Scientist: What is the target?

Colleague: It is the biotin carboxyl carrier protein of acetyl-CoA carboxylase from Prauserella, possibly just one domain. The site spans a proline-rich loop and neighbouring strands. Every structure and binding outcome here is computed, and none is measured.

Scientist: The target sequence is MATIKATMPGVFYRCPSPGAEPYVAEGSDVSEGQTIALIEVMKTFNEVKAEVSGTVTKFLIADGDEVSMGQDIMEVDGA

The binder is a nanobody, starting as QVQLVESGGGLVQAGDSLRLSCAASGRTGNIHEMGWFRQAPGKERERVASIILIIGDTDYADSVKGRFTISRDNAKRTLYLQMNTLKPEDTAVYYCAAETIGREEYWGQGTQVTVSS

Predicted starting complex, target first:
């Protein structure tokens, strides 16, 4: 079990736009380098990329919540 | 590919209202910002209004503040521009535009708005 961590502080979002499907869903696979979420800093939206490959087991942060640099945002199995 | 199709333009008198619509279709999931632009004959195209979809943040050109309202129906993937208290200087072709997170831009074909005095 590994976690993916926030690379910057900001506001966390799972979807690229309102009403769109999340970049990844719990239970789906991710590949290293794949975009999994956005972090917004002062209206600039930054892609967060998976650091490892595996299966997404759990998101640890809700949409619209703040994250700190290095905070765990997602659990990945099989890494 | 994203396709944007504007509608709602027409000929109106000064003081009237119009509502423009922009229907988005195709791979719209990555669109993060949309807006309305206009171009009058002999002038450069100018931004009229924009909205950042995730946060709902709007911005307006000074010339339309208080008269125009941009909005989006996310379920219908439709952008609107409510134009109130129209003036002859609002006469232009109005374009819908969209930008993705990856900074790809898409434009509609435009819809004519003509305001007679």
């Amino acid at each position: 079990m590994a976690t993916i961590k926030a690379t910057m502080p900001g506001v966390f979002y799972r979807c690229p736009s309102p009403g769109a499907e999340p970049y990844v869903a719990e239970g789906s696979d991710v590949s290293e380098g794949q975009t999994i979420a956005l972090i917004e800093v002062m209206k600039t939206f930054n892609e967060v990329k998976a650091e490892v490959s595996g299966t997404v087991t759990k998101f640890l942060i809700a949409d619209g919540d703040e994250v700190s640099m290095g905070q765990d945002i997602m659990e990945v199995d099989g890494a | 590919q994203v396709q944007l199709v504007e509608s709602g333009g027409g000929l109106v008198q000064a003081g009237d209202s119009l509502r423009l619509s922009c229907a988005a279709s195709g791979r719209t999931g990555n669109i993060h910002e949309m807006g309305w632009f206009r171009q009058a004959p002999g002038k450069e195209r100018e931004r009229v209004a924009s909205i950042i979809l995730i946060i709902g943040d709007t911005d307006y050109a000074d010339s339309v503040k208080g008269r125009f309202t941009i909005s989006r129906d996310n379920a219908k993937r439709t952008l609107y521009l409510q134009m109130n208290t129209l003036k002859p200087e609002d006469t232009a072709v109005y374009y819908c535009a969209a930008e993705t997170i990856g900074r790809e831009e898409y434009w509609g074909q435009g819809t004519q708005v003509t305001v007679s005095s």

How do they meet?

Colleague: Numbering sequentially along each chain, the binder's CDR2 residues Ile52, Leu53, Ile54 and Ile55 cover target Tyr13, Pro16, Ser17, Pro18 and Phe45, while its Asp57 forms a salt bridge with target Lys43. CDR1, CDR3 and framework Asn74 also make contact. All swaps are in the binder.

Scientist: Could Thr28Arg/Asp57Thr give a tighter hold?

Colleague: No, the predicted hold is looser, with no reliable placement on the target. Thr28 in CDR1 only grazes target Ser17, but threonine at 57 cannot supply the salt bridge to target Lys43, a plausible cost.

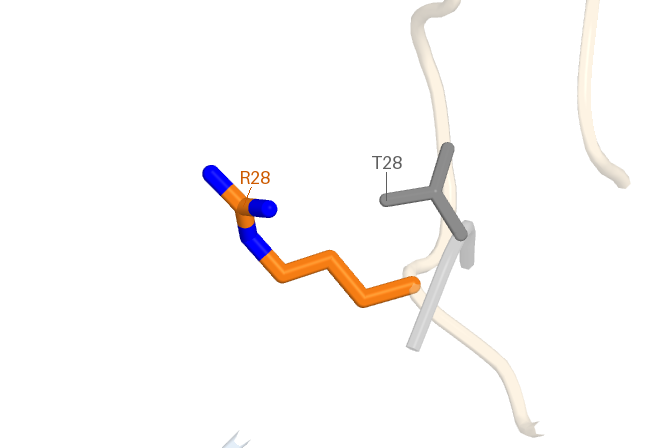
Thr28Arg is overlaid on the earlier pose with no target residue near enough to draw; close-ups show old side chains gray, new ones orange and target residues blue. Only one of the repeated predictions is pictured each time, with dashes for its possible hydrogen bonds; the text counts only contacts that most of the models share.

Scientist: Does Thr28Trp/Ile54Val leave binding unchanged?

Colleague: No, predicted binding goes down, and the pose is uncertain. Ile54 nestles against target Tyr13, Pro16, Ser17 and Phe45. Valine may underfill that space, though the bulky tryptophan could also contribute.

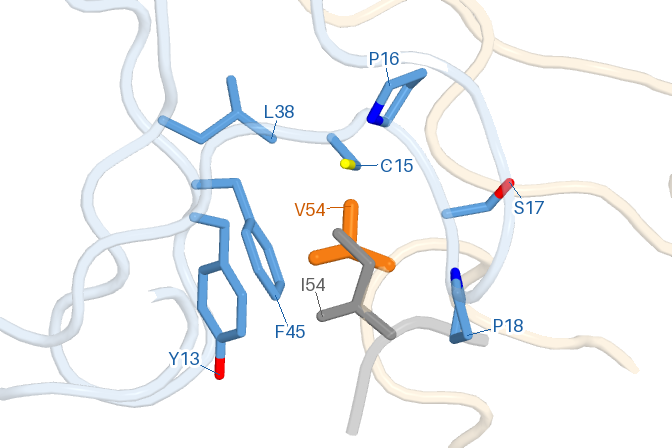
Ile54Val is shown with target Tyr13, Pro16, Ser17 and Phe45.

Scientist: Does Gly29Ala/Leu53Tyr/Ile55Thr bring stronger binding than the start?

Colleague: No, modelled binding weakens, without a dependable pose. Gly29 in CDR1 makes a backbone hydrogen bond to target Ser17, while Leu53 and Ile55 lean on target Pro18 and Phe45 respectively. Hydroxyl-bearing replacements may suit those nonpolar contacts less well.

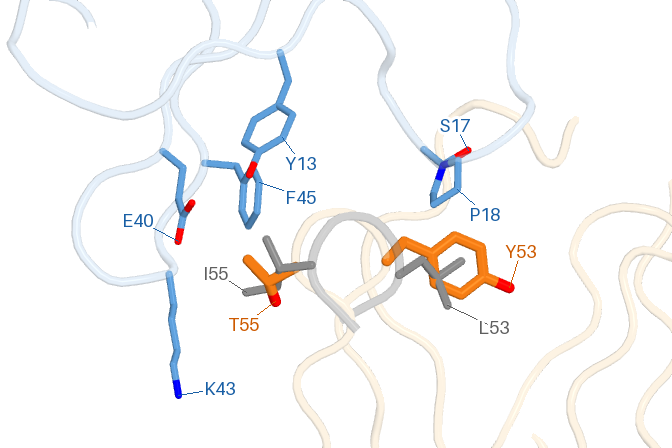
Ile55Thr and Leu53Tyr are overlaid on the earlier pose near target Pro18 and Phe45.

Scientist: How does Gly29Asp/Ile54Leu affect recognition of the target?

Colleague: Predicted recognition improves, making this the best design so far. Asp29 keeps the backbone bond to target Ser17 and adds contact with Ala20. Leu54 keeps isoleucine's partners and also reaches target Pro18, perhaps because it branches farther from the backbone. Either swap could be responsible, and the gain comes despite Ile55 easing off target Phe45.

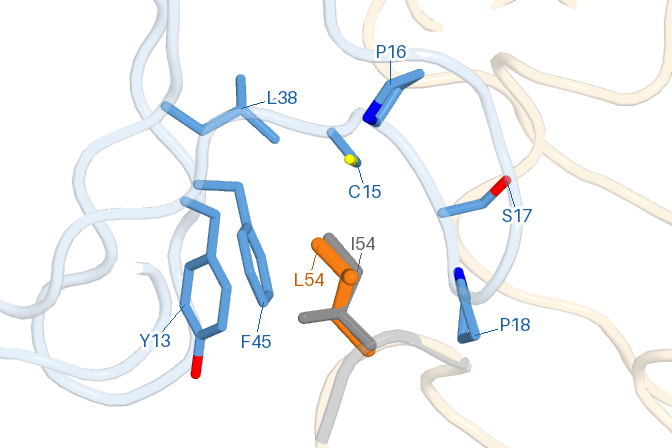
Ile54Leu is shown with target Tyr13, Pro16, Pro18 and Phe45.

Scientist: From there, could Asp29Arg/Ile31Tyr tighten the hold?

Colleague: No, a much looser hold is expected, and the placement is unclear. Asp29 lies against target Ser17 and Ala20, while Ile31 brushes target Pro16 and Ser17. Larger side chains might crowd that loop.

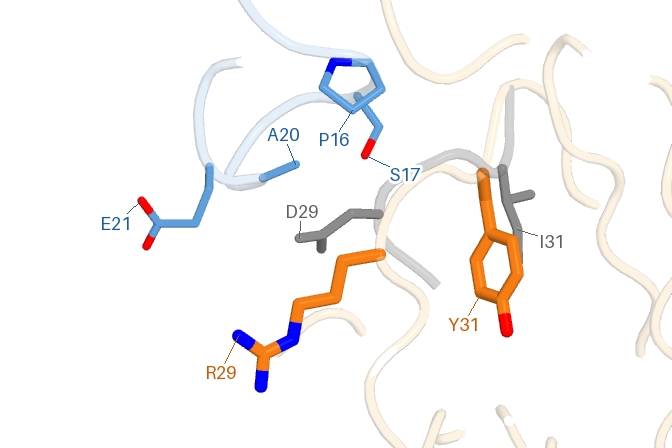
Asp29Arg and Ile31Tyr are shown with target Pro16, Ser17, Ala20 and Glu21.

Scientist: Is binding the same with Asp29Tyr/Asn30Arg?

Colleague: No, computed binding falls, and no trustworthy pose emerges. Position 29 again takes a bulky residue beside target Ala20. Asn30 lightly touches target Pro16 and Tyr23, which offer arginine no countercharge.

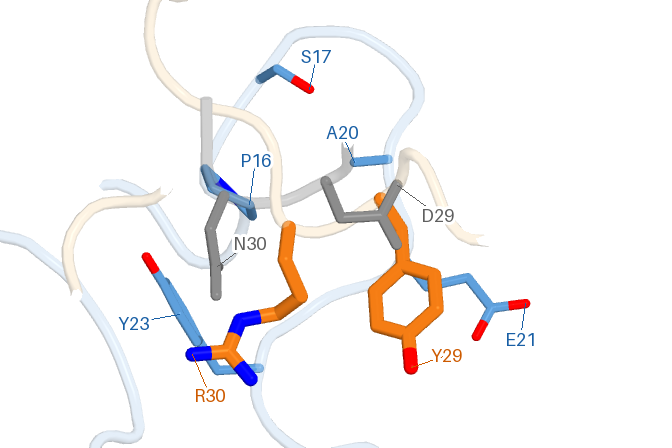
Asp29Tyr and Asn30Arg are shown with target Pro16, Ser17, Ala20 and Tyr23.

Scientist: Does Ile52Tyr/Leu54Val outdo the best design so far?

Colleague: No, predicted binding weakens sharply, leaving the pose unresolved. Ile52 and Leu54 both rest against target Phe45, so enlarging one and shortening the other may spoil the fit around that ring.

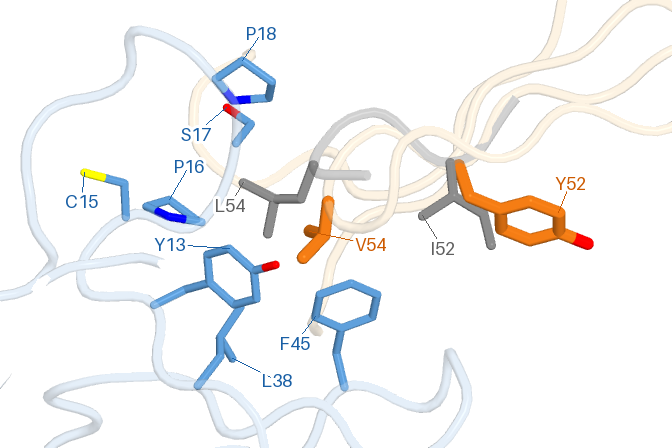
Leu54Val and Ile52Tyr are overlaid on the earlier pose near target Tyr13, Pro16 and Phe45.

Scientist: What does Ile55Leu/Gly56Asp do for recognition?

Colleague: It improves in the model, and this becomes the best design so far. Ile55 only skims target Tyr13, Lys43 and Phe45, whereas Leu55 settles against them and Glu40. Ile101 in CDR3 gains target Phe45, though Asn74 loses target Pro18. Position 56 makes no steady contact before or after, so leucine's fit is the likelier explanation, but aspartate could influence the loop's shape.

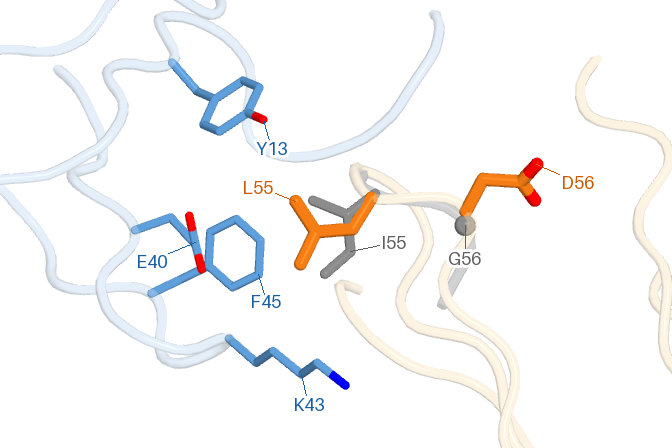
Ile55Leu and Gly56Asp are shown with target Tyr13, Glu40, Lys43 and Phe45.

Scientist: Could Asn30Gly/Leu55Ile make that design grip harder?

Colleague: No, the predicted grip is far looser. Isoleucine keeps target Lys43 and Phase45's ring within reach but loses Tyr13 and Glu40, and Gly30 gives up the faint touch on target Tyr23. Leucine and isoleucine are isomers, so shape seems to matter at 55.

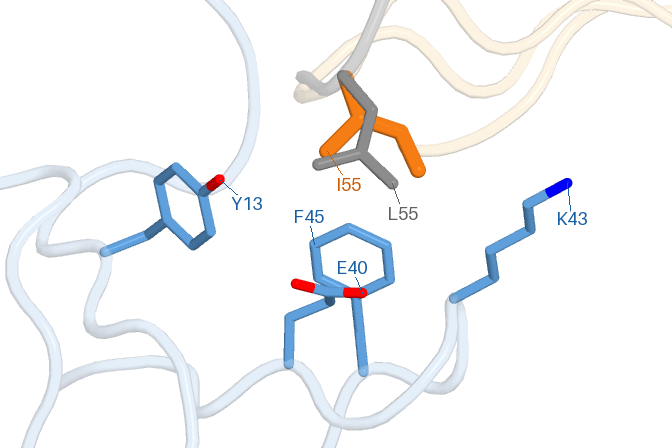
Leu55Ile is shown with target Tyr13, Glu40, Lys43 and Phe45.

Scientist: Does Leu53Lys/Ile101Phe leave binding as it is?

Colleague: No, expected binding drops steeply, with no clear docking position. Lysine brings a charge where Leu53 meets target Pro18. Phenylalanine may be too broad for Ile101's place against target Leu38, Phe45 and Glu47.

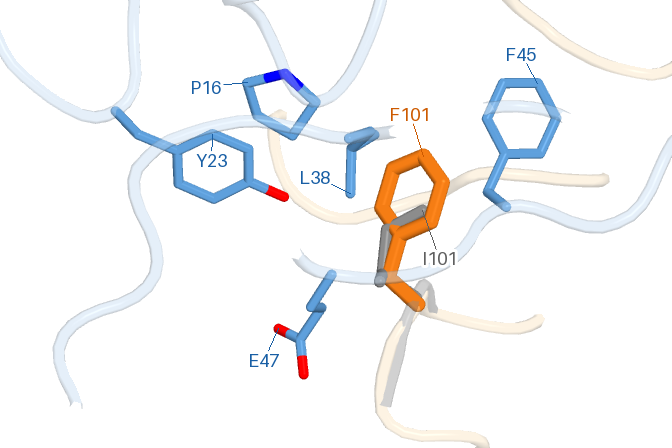
Ile101Phe is overlaid on the earlier pose near target Leu38, Phe45 and Glu47.

Scientist: Does Leu55Arg/Ile101Arg bring stronger binding?

Colleague: No, predicted binding is much weaker, and the pose is doubtful. Target Glu40 and Glu47 might seem inviting partners for arginine, but both binder positions also lie against target Phe45, where compact nonpolar side chains probably fit better.

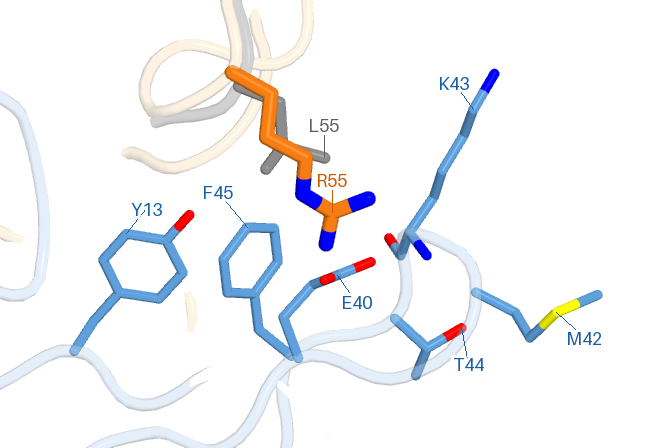
Leu55Arg is overlaid on the earlier pose near target Tyr13, Glu40, Lys43 and Phe45.

Scientist: How well is the target recognised with Asp29Tyr/Leu53Tyr/Leu54Ile?

Colleague: Modelled recognition suffers badly, with no convincing arrangement. All of these positions meet the target's Pro16 to Ala20 loop. The tyrosines may crowd it, while 54 reverts to the residue that earlier fell short of target Pro18.

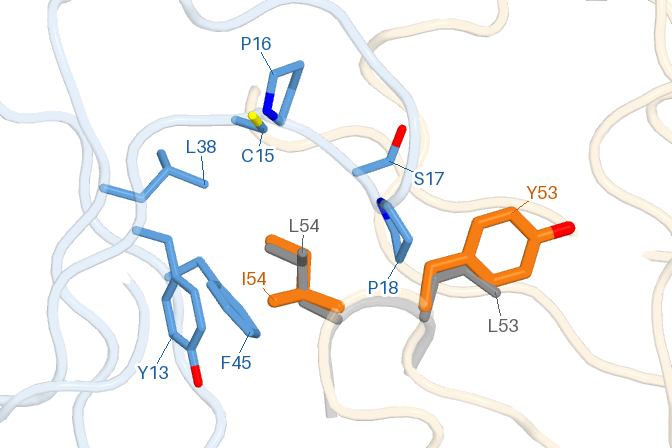
Leu54Ile and Leu53Tyr are shown with target Tyr13, Pro16, Pro18 and Phe45.

Scientist: Could Asp29Gly/Leu54Tyr/Leu55Ile give a firmer hold?

Colleague: No, the computed hold is much looser. Tyr54 gains a hydrogen bond to the backbone of target Cys15 but loses Pro16. Gly29 keeps its bond to target Ser17 but loses Ala20, and Ile55 retains only target Lys43. The new bond apparently cannot repay the lost packing.

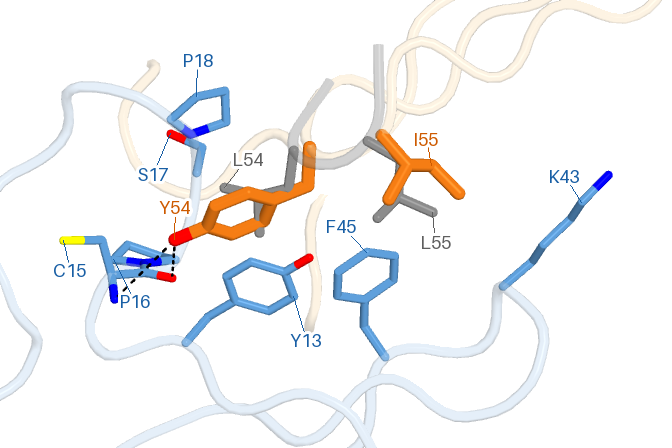
Leu54Tyr and Leu55Ile are shown with target Tyr13, Cys15, Pro16, Lys43 and Phe45.

Scientist: Is binding unchanged by His32Leu/Leu54Met?

Colleague: No, it is predicted to fall a long way. Met54 keeps all of leucine's partners, and Leu32 in CDR1 presses on target Phe45, which histidine hardly reaches. The contacts do not explain this loss.

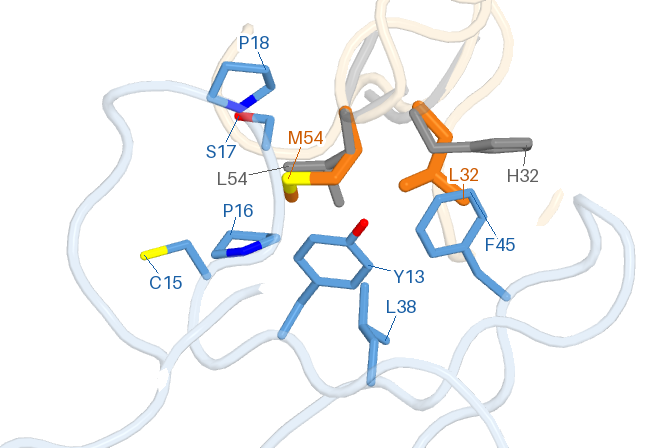
Leu54Met and His32Leu are shown with target Tyr13, Pro16, Pro18 and Phe45.

Scientist: Does Thr28Ile/Ile101Asn beat the best design so far?

Colleague: No, expected binding weakens greatly, and the placement is unreliable. Thr28 is peripheral, so I suspect the polar asparagine, which replaces a greasy side chain against target Leu38 and Phe45.

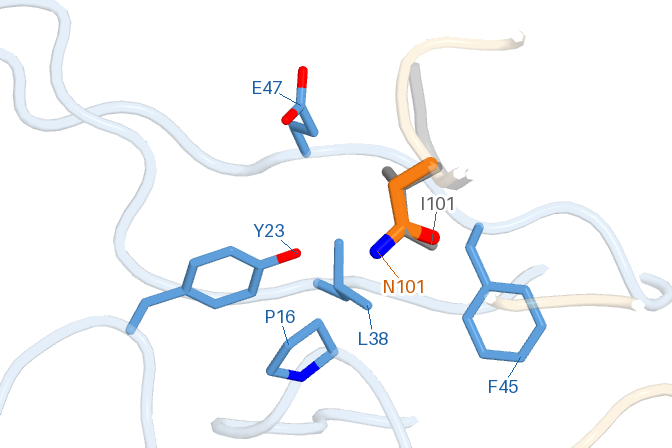
Ile101Asn is overlaid on the earlier pose near target Leu38, Phe45 and Glu47.

Scientist: Can you explain the effect of Leu54Val/Leu55Met on recognition?

Colleague: Predicted recognition suffers heavily, with no settled pose. Both leucines contact target Tyr13 and Phe45. Valine is shorter and methionine unbranched and more flexible, so neither is likely to reproduce that fit.

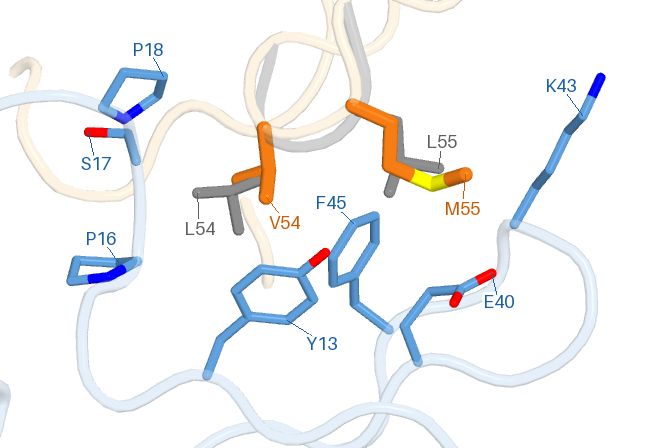
Leu54Val and Leu55Met are overlaid on the earlier pose near target Tyr13, Lys43 and Phe45.

Scientist: Could Leu55Gln/Ile101Phe strengthen the hold?

Colleague: No, the modelled hold is far looser, and the pose is uncertain. Glutamine puts a polar amide where leucine meets target Tyr13 and Phe45, and phenylalanine again adds bulk beside target Leu38. Either could be costly.

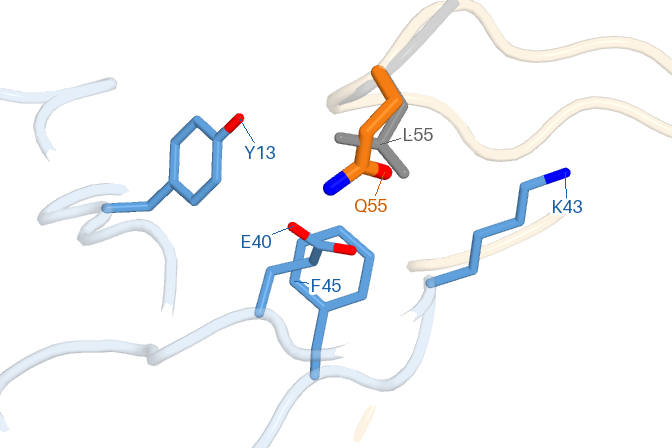
Leu55Gln is overlaid on the earlier pose near target Tyr13, Glu40, Lys43 and Phe45.

Scientist: Does binding stay level with Asn30Phe/Leu54Val?

Colleague: No, predicted binding plunges, without a credible pose. A ring at 30 could in principle suit target Pro16 and Tyr23. However, every variant with Val54 has fared worse, so the shortened side chain may mask any benefit.

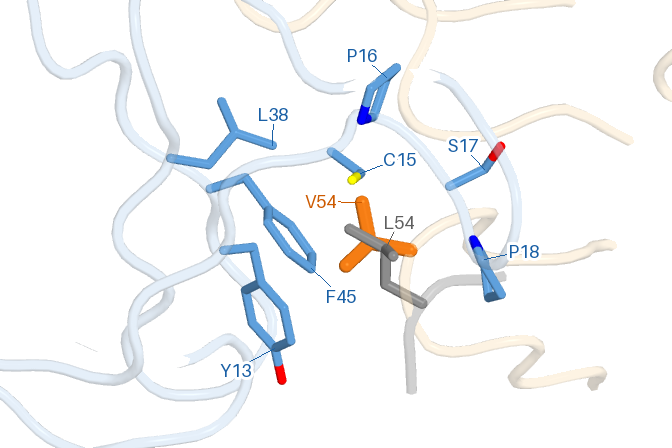
Leu54Val is shown with target Tyr13, Pro16, Pro18 and Phe45.

Scientist: Does Asn30Tyr/His32Lys/Ile101Leu bind more strongly than the best design so far?

Colleague: Yes, stronger binding is predicted, and these swaps are kept. Tyr30 lies against target Pro16 and Tyr23, and Lys32 against target Phe45, turning glancing touches into fuller contacts. Leu101 keeps target Leu38 and Phe45 and trades Glu47 for Pro16, a better match for a nonpolar side chain. Asp57 stops packing against target Lys43 but keeps the salt bridge. No single swap can be credited.

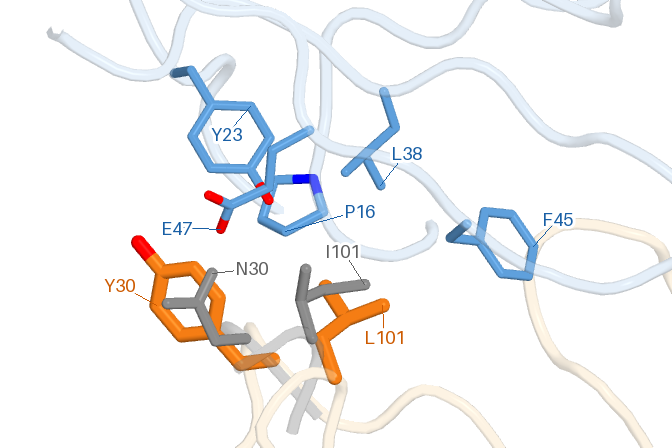
Ile101Leu and Asn30Tyr are shown with target Pro16, Tyr23, Leu38 and Phe45.

Scientist: Which design is best overall?

Colleague: That last one, which carries Gly29Asp/Asn30Tyr/His32Lys/Ile54Leu/Ile55Leu/Gly56Asp/Ile101Leu. It is predicted to bind far better than the start, with moderate confidence in its interface.

Its sequence is QVQLVESGGGLVQAGDSLRLSCAASGRTDYIKEMGWFRQAPGKERERVASIILLLDDTDYADSVKGRFTISRDNAKRTLYLQMNTLKPEDTAVYYCAAETLGREEYWGQGTQVTVSS

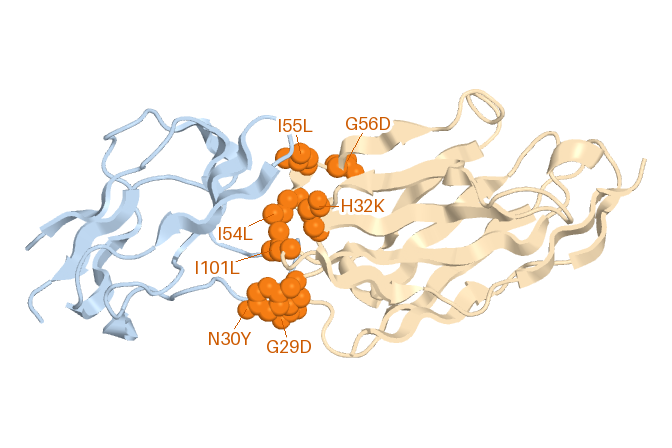
The whole final complex shows the target in pale blue, the binder in pale orange and side chains that differ from the start as orange spheres.

Scientist: So what does this target want from a binder?

Colleague: The predictions favor close nonpolar packing around target Tyr13, Pro16, Pro18, Leu38 and Phe45. In the binder, leucines at 54, 55 and 101 carry much of that, supported by Ile52, Leu53 and Lys32. At the edges, they favor Tyr30 against target Pro16 and Tyr23, Asp29 with its backbone bond to target Ser17, and Asp57 paired with target Lys43.

They disfavor valine at 54, returning to isoleucine at 55, polar or charged residues at 53, 55 and 101, and bulky ones at 29 or in place of those leucines. Because the swaps always come in combination, each preference is an inference, but the shape of a side chain appears to matter as much as its greasiness.